A tryptophan on one helix of the target stood out at this site, a broad aromatic ring among smaller hydrophobic, polar and charged neighbours. The target was the HTH TFE/IIEalpha-type domain of transcription factor E from Pyrobaculum arsenaticum, and the binder was a nanobody.

This was the target sequence: MKDAYLYVVEKSVAWEFDSPEYGRLARKIVELLYERKEDLTDDRIAILLNISTAETRRILQYLMKLNLIGVRKKTTEDYRIEYAWYVDDEIIR

And this was the starting nanobody: EVQLVESGGGLVQPGGSLRLSCAASGFTSSILLMGWFRQAPGQEREFVALIFWRGGSTDYSDSARGRFTISRDNAKNTVYLQMNSLKPEDTGVYFCAALTYRLNPDSGSGLYWGQGTQVTVSS

Computed backbone of the complex, before any changes:
């Protein structure tokens, strides 16, 4: 994982939300997504990091505005629409 | 297209000064922040300094604090790094970085890099 990408993620989120804690959470979120190599929903990310879904969703939406995170639209087995988030080598390039 | 062009690098003796510039062009959306990273041979890029475009808030690495000053010229979309009291360990390629909001749905990362400018501090 590139240190420059992680630094920019942390500082941009901390600045946007006026919260060093949100910056640290954003770093953990992108680290989780990159390490697992699997798309995760916002509620799944929140469970794995033991944080609220509301905090997670705010951070994810902000990172998406900056093209620092990816999202895929998926149809579930019962035909519902689900959004799953990812970080891959193209994003951190 | 977004472009970042660095200039101002060179060879300088220990204790000397250099001023780096980075001009940004081709942005169709707002710049959030610009900054400087450096890379010595065999090392990863390391953070040096950044400045947020709105409000002008700055941050520095421990090695830069007190010696380097980042500043901006909003009219020219240009960021500067004034480097004073240079040491041999400051030697490396200095890269300009910019973070912007999404330009279009098919663009890559909002984090853009320049080609770098060489700074060499030696006797």
């Amino acid at each position: 994982m590139k240190d420059a990408y992680l630094y920019v993620v942390e500082k941009s989120v901390a600045w946007e939300f006026d919260s060093p804690e949100y910056g640290r959470l954003a770093r953990k979120i992108v680290e989780l997504l990159y390490e697992r190599k699997e798309d995760l929903t916002d509620d799944r990310i929140a469970i794995l990091l033991n944080i609220s879904t509301a905090e997670t969703r705010r951070i994810l939406q902000y990172l998406m505005k900056l093209n620092l995170i990816g999202v895929r639209k998926k149809t579930t087995e019962d035909y519902r629409i689900e959004y799953a988030w990812y970080v891959d080598d193209e994003i951190i390039r | 297209e977004v472009q970042l062009v660095e200039s101002g690098g060179g060879l300088v003796q220990p204790g000397g000064s250099l001023r780096l510039s980075c001009a940004a062009s081709g942005f169709t959306s707002s710049i959030l922040l610009m900054g400087w990273f450096r890379q010595a041979p065999g090392q990863e890029r390391e953070f040096v300094a950044l400045i947020f475009w709105r409000g002008g808030s700055t941050d520095y690495s421990d090695s830069a604090r007190g010696r380097f000053t980042i500043s901006r010229d909003n009219a020219k979309n240009t960021v500067y790094l004034q480097m004073n009291s240079l040491k041999p360990e400051d030697t490396g390629v200095y890269f300009c970085a910019a973070l912007t909001y999404r330009l279009n749905p098919d663009s890559g990362s909002g984090l853009y890099w320049g080609q770098g400018t060489q700074v060499t501090v030696s006797s």

Every structure and outcome here came from computation, and none was confirmed by experiment. Residues were numbered sequentially along each chain, without an antibody numbering scheme.

In the starting model, the binder's CDR2 lay against target Y7, K11, S12 and that tryptophan, W15, while its framework covered target A4, Y7 and V8. CDR3 followed the target from K65 to L68, and CDR1 reached both W15 and L66. This nanobody served as the current lead until a variant outranked it.

The first design carried Y101E, replacing a CDR3 tyrosine that rested on target L66. The substitution was expected to weaken binding. The glutamate only grazed target K65 and N67, and a charged group probably made a poor substitute for a ring beside leucine.

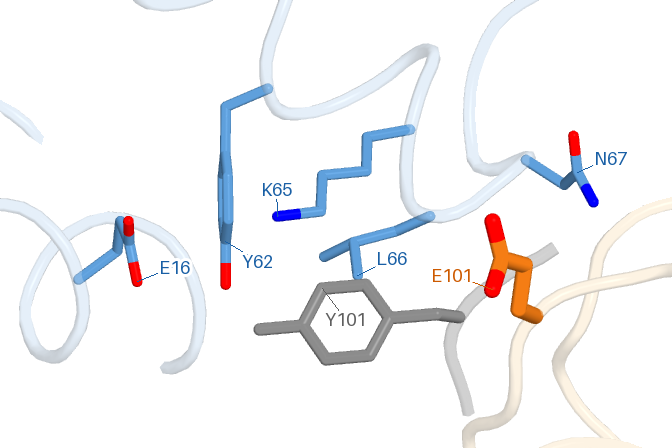
Y101E is shown with the old side chain in gray, the new one in orange, and target E16, Y62, K65, L66 and N67 in blue. Throughout, dashed lines are the polar contacts of just the one model drawn; the text goes by what most predictions agree on, which may be fewer bonds.

Next came R54A/L99M. Binder R54 hardly reached target W15, whereas L99 nestled among target V8, L66 and L68. Adding the pair was predicted to make binding far weaker. No reliable bound arrangement emerged, and this design alone could not separate the two effects.

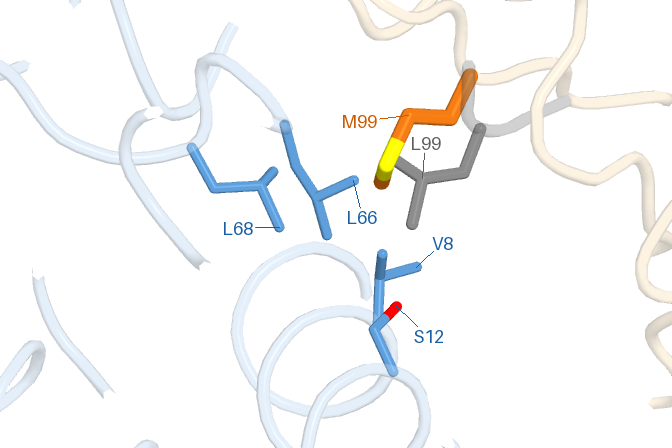
L99M is shown with target V8, S12, L66 and L68.

Y101A cut the ring that lay on target L66 back to a methyl group. What it did, basically, was reduce predicted binding. Alanine scarcely reached L66, and binder R102 lost its backbone hydrogen bond to target K65. Removing the ring thus seemed costly even without adding a charge.

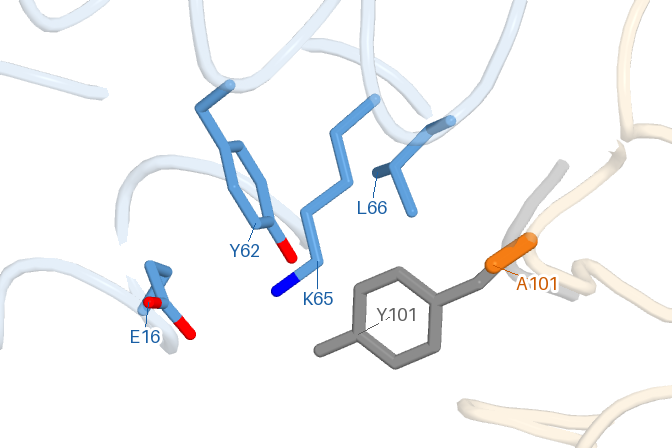
Y101A is shown with target E16, Y62, K65 and L66.

G110N gave a side chain to a CDR3 glycine whose backbone hydrogen-bonded to that of target L66. With this substitution, affinity was expected to decrease. The asparagine made its own bond to the L66 backbone, but binder L99 came away from target V8 and L66, suggesting that the added bulk disturbed the packing nearby.

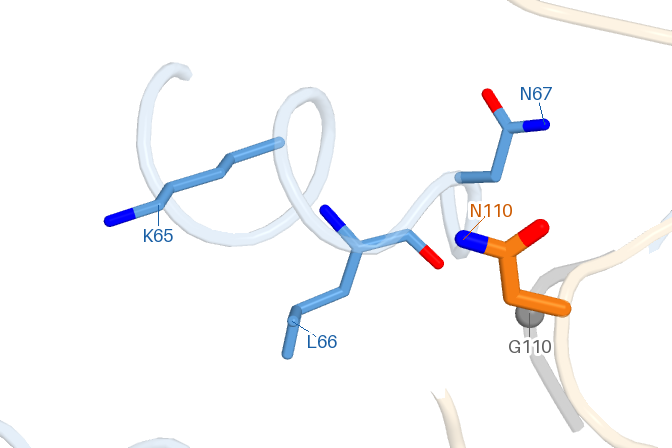
G110N is shown with target K65, L66 and N67.

L99M then appeared alone, changing the leucine that sat among target V8, L66 and L68. It was expected to weaken binding sharply. Again the complex could not be modelled with confidence, so R54A was not needed for such a loss. The longer, unbranched methionine may have fitted this hydrophobic patch poorly.

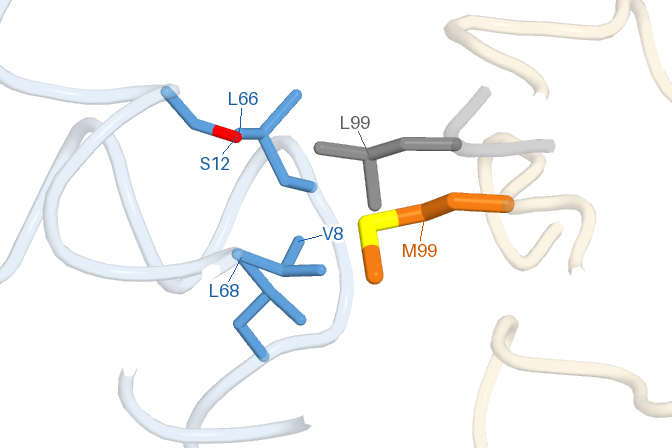
L99M is shown among target V8, S12, L66 and L68.

G110Y put a large ring on the glycine that bonded to the backbone of target L66. Adding it made modelled binding much weaker. There was no dependable complex to inspect, but together with the asparagine result, it suggested little room where the two backbones met.

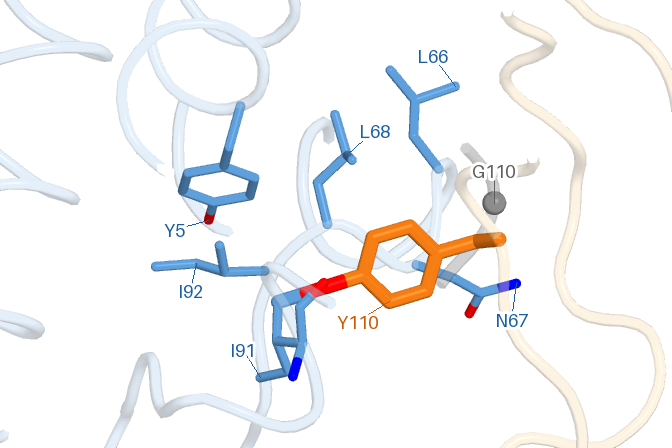
G110Y is shown with target Y5, L66, N67, L68, I91 and I92.

L32N placed a polar amide in CDR1, where leucine had touched target W15 and L66. Its effect was to boost predicted binding. The asparagine kept the L66 contact and hydrogen-bonded to target Y62, whose hydroxyl probably suited a polar partner. This design became the current lead.

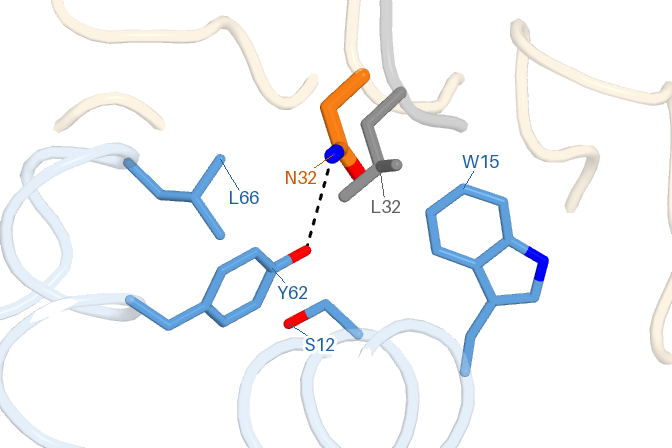
L32N is shown with target S12, W15, Y62 and L66.

On that background came F52M/G108L. Binder F52 had leaned on target S12 and W15, while G108 only brushed target N67 and E90. With both substitutions, affinity was expected to increase. M52 stayed on W15, and L108 made only glancing contact. Meanwhile binder N32 gained a hydrogen bond to target S12, and binder L33 settled against S12 and W15, perhaps because flexible methionine left CDR1 more room. Both substitutions were carried forward in the current lead.

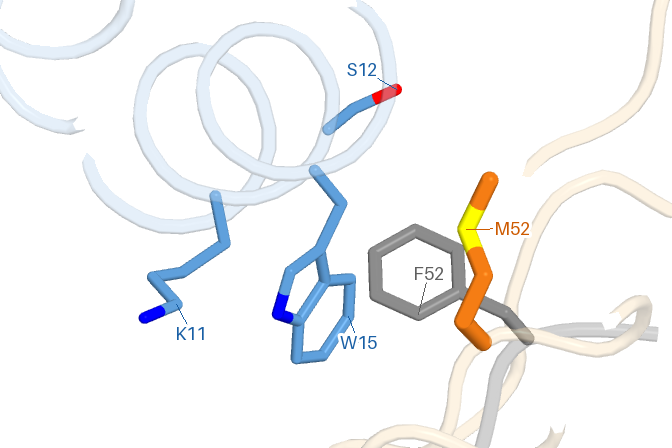
F52M is shown with target K11, S12 and W15.

L50V/Y101F shortened a CDR2 leucine touching target Y7, K11 and W15, and removed the hydroxyl from the tyrosine on target K65 and L66. The pair was expected to weaken binding. V50 no longer reached K11, and F101 no longer reached L66. Either loss could have been responsible.

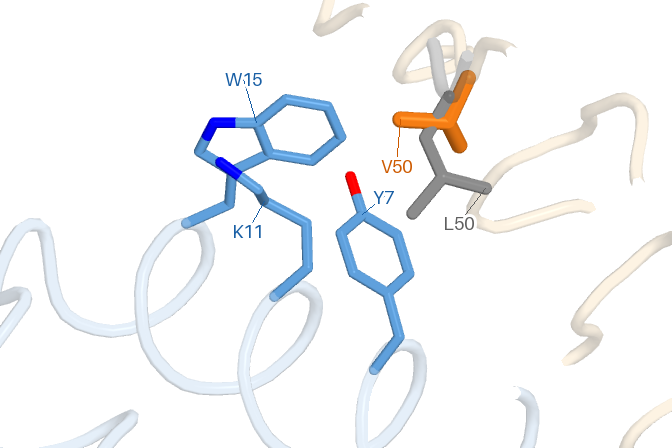
L50V is shown with target Y7, K11 and W15.

R102Y replaced a CDR3 arginine that lay against target N67 and shared a backbone hydrogen bond with target K65. Adding it made little difference to predicted binding, and the current lead stayed. Tyrosine kept both interactions, so the backbone may have mattered more here than the charge.

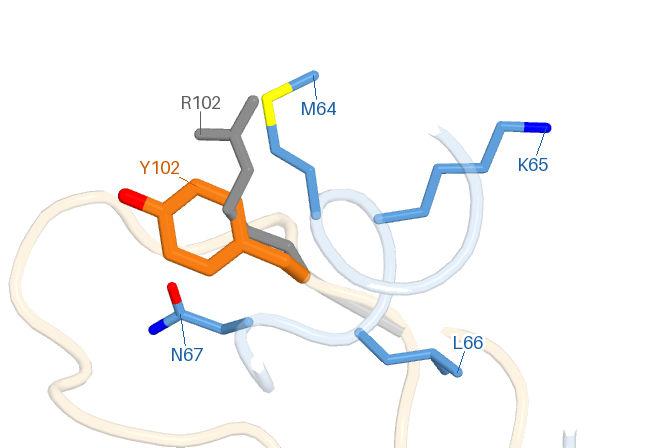
R102Y is shown with target M64, K65, L66 and N67.

M52Y exchanged the methionine on target W15 for a ring bearing a hydroxyl. What it did, in essence, was leave computed binding as it was. The tyrosine kept W15 and hydrogen-bonded to target E16, which also formed a salt bridge with binder R54. Contacts lost along CDR3 may have offset those gains, and methionine was retained.

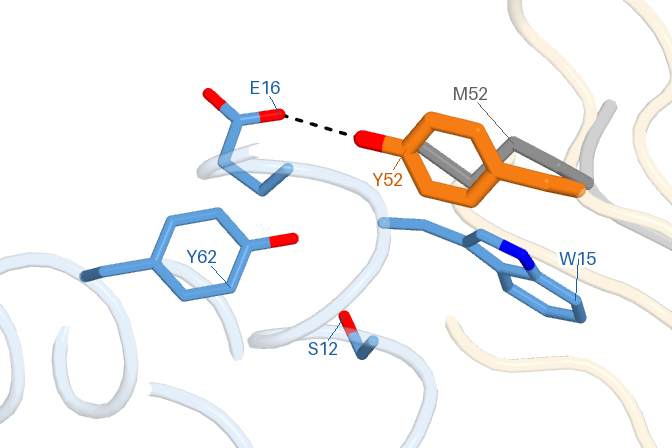
M52Y is shown with target S12, W15, E16 and Y62.

L99I moved the branch point of the side chain amid target V8, L66 and L68. In this case, affinity was predicted to fall. Isoleucine touched the same residues, but binder G110 lost its backbone bond to L66 and binder L111 left V8. Branching nearer the main chain probably shifted the loop.

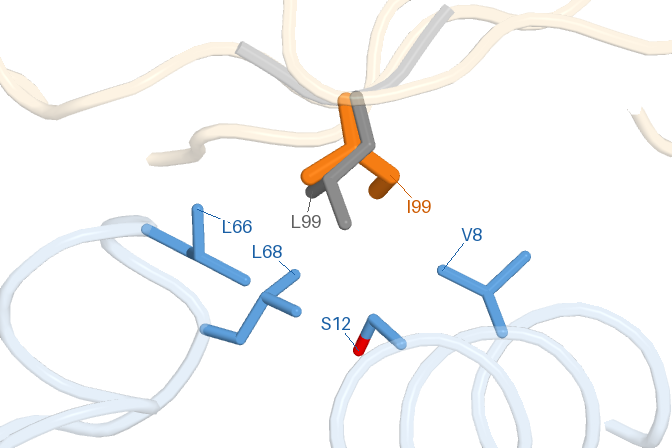
L99I is shown with target V8, S12, L66 and L68.

N32Y/Y101D changed two binder residues that touched target L66: the asparagine also bonded to target S12 and Y62, and the tyrosine also lay on target K65. The pair was expected to weaken binding. Y32 kept L66 but lost the hydrogen bonds, while D101 only skimmed K65 and N67. Both changes plausibly contributed.

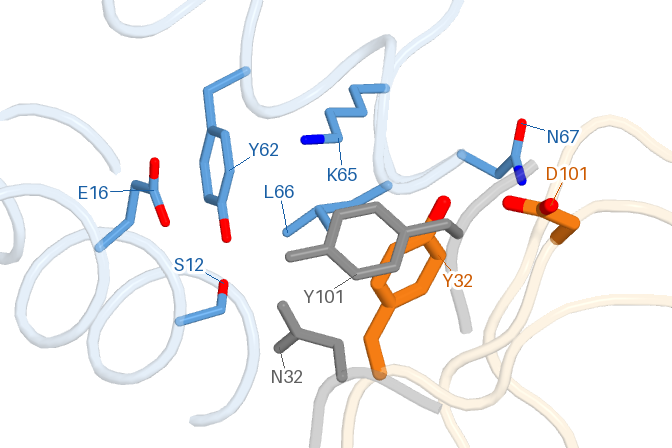
N32Y/Y101D is shown with target S12, E16, Y62, K65, L66 and N67.

Then came D59F/R102T. Binder D59 had formed a salt bridge with target K11, hydrogen-bonded to Y7 and touched W15, while binder R102 had engaged target K65 and N67. Adding these substitutions was predicted to make binding far weaker. F59 found no lasting partner, and T102 hardly met the target. Phenylalanine could not supply the aspartate's polar interactions, a likely cause, although the threonine may have shared the blame.

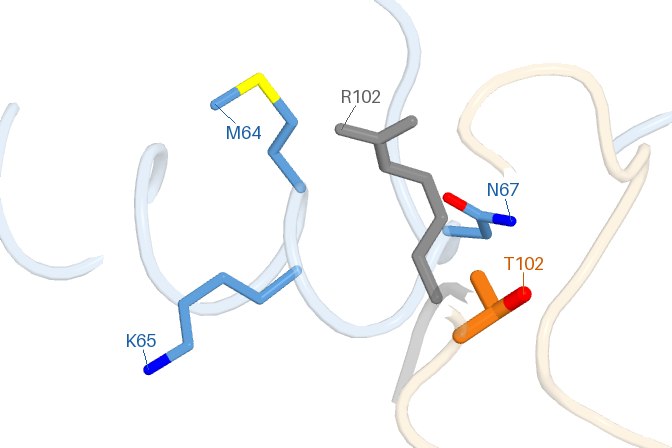
R102T is shown with target M64, K65 and N67.

M52F returned the starting phenylalanine to the position on target W15, leaving binder L108 in place. The upshot was reduced binding in the prediction. The ring regained target S12, but binder N32 lost its bond to that serine, and binder L33 left both S12 and W15. This isolated a benefit of methionine over phenylalanine. A ring may have crowded CDR1, a cost that tyrosine perhaps repaid through target E16.

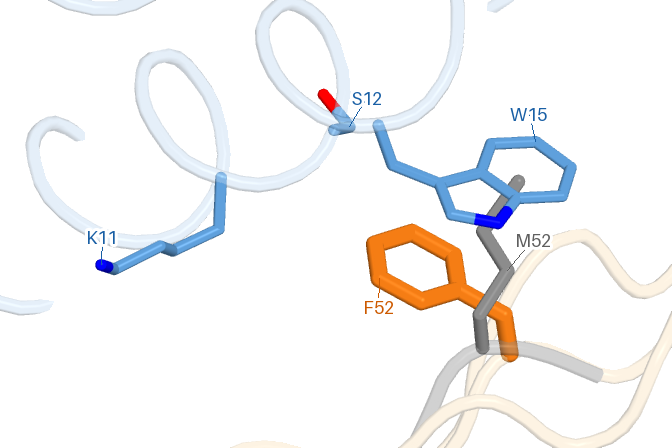
M52F is shown with target K11, S12 and W15.

S107Q lengthened a CDR3 serine that had a backbone hydrogen bond to target N67. With this substitution, affinity was expected to stay put. Glutamine kept the bond, which presumably needed no particular side chain. It also leaned on N67, while the binder's contacts with target Y7 were reshuffled. The current lead was unchanged.

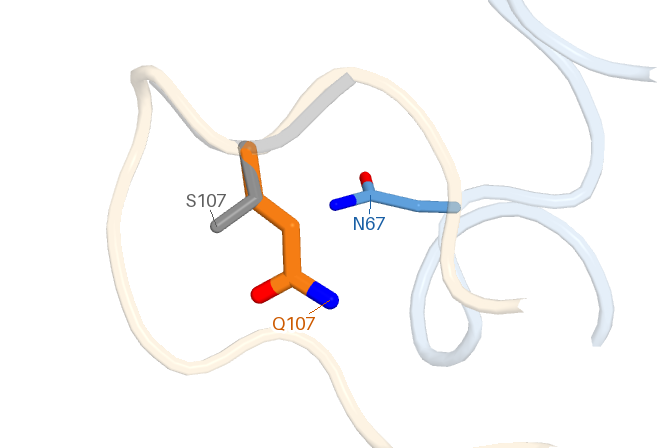
S107Q is shown with target N67.

Y101Q/N104Y replaced the tyrosine on target K65 and L66, along with a CDR3 asparagine that just brushed target N67. The pair was expected to weaken binding. Q101 still touched K65 and L66, and Y104 had no stable contact. Binder F37 and L99 both lost target V8, which might have explained the decline, though neither substitution was isolated.

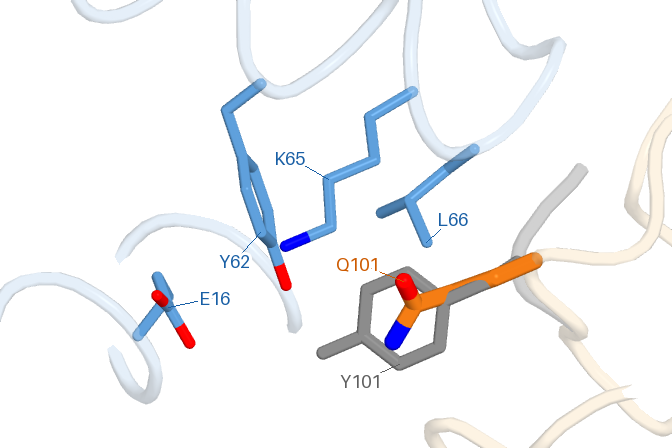
Y101Q is shown with target E16, Y62, K65 and L66.

Y101E was then made on the current lead, where the tyrosine rested on both target K65 and L66. Adding it was predicted to make binding weaker, as before. Glutamate now formed a salt bridge with K65, but it gave up L66, and binder G110 lost its backbone bond there. The charge pair apparently could not make up for those losses.

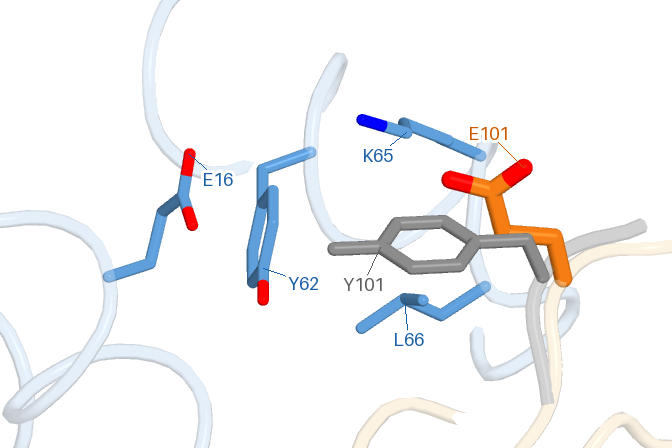
Y101E is shown with target E16, Y62, K65 and L66.

T100I replaced a CDR3 threonine that only grazed target K65 and L66. What it did, basically, was boost predicted binding, and it became the current lead. Isoleucine itself scarcely reached L66, and elsewhere binder W113 picked up target M1. The contacts did not clearly explain the gain.

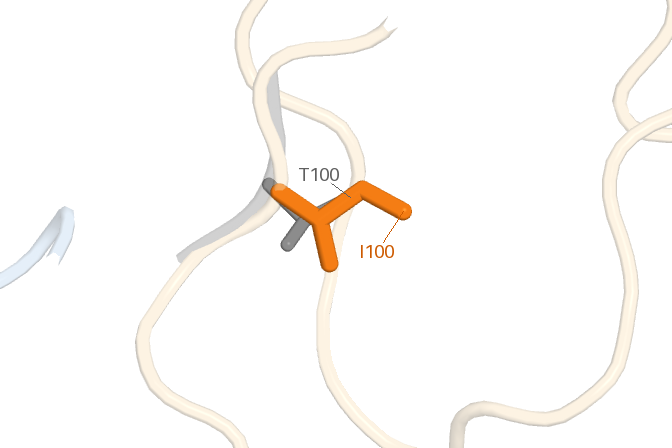
T100I is shown, with no target residue near enough to draw.

The best design overall therefore carried L32N/F52M/T100I/G108L. It ranked far above the start in predicted binding, and its interface was modelled with confidence.

This was its sequence: EVQLVESGGGLVQPGGSLRLSCAASGFTSSINLMGWFRQAPGQEREFVALIMWRGGSTDYSDSARGRFTISRDNAKNTVYLQMNSLKPEDTGVYFCAALIYRLNPDSLSGLYWGQGTQVTVSS

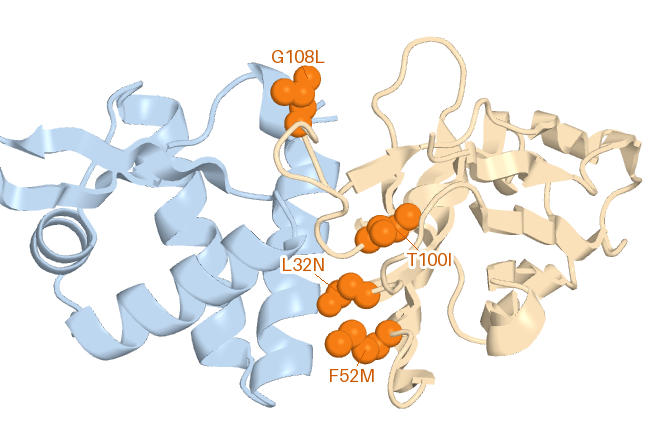
The whole final complex is shown with the target in pale blue, the binder in pale orange, and side chains that differ from the start as orange spheres.

So what did this target want from a binder? Around target V8, L66 and L68, the predictions favored a closely fitted CDR3: leucine at 99, tyrosine at 101 to cover L66, and glycine at 110 where the backbones met. Around target W15, they favored a small polar asparagine at binder position 32, within reach of target S12 and Y62, and methionine at binder position 52, with tyrosine about as good. They also favored keeping binder L50 and D59 against target Y7 and K11, although those two were changed only in pairs. Isoleucine was preferred to threonine at binder position 100, the contribution of L108 was never isolated, and positions 102 and 107 each tolerated a substitution that preserved the backbone hydrogen bond.

The predictions argued against methionine or isoleucine at binder position 99, added bulk at 110, small or acidic residues at 101, and phenylalanine at 52. They also gave little reason to accept a new hydrogen bond or salt bridge at the expense of the packing around target V8 and L66.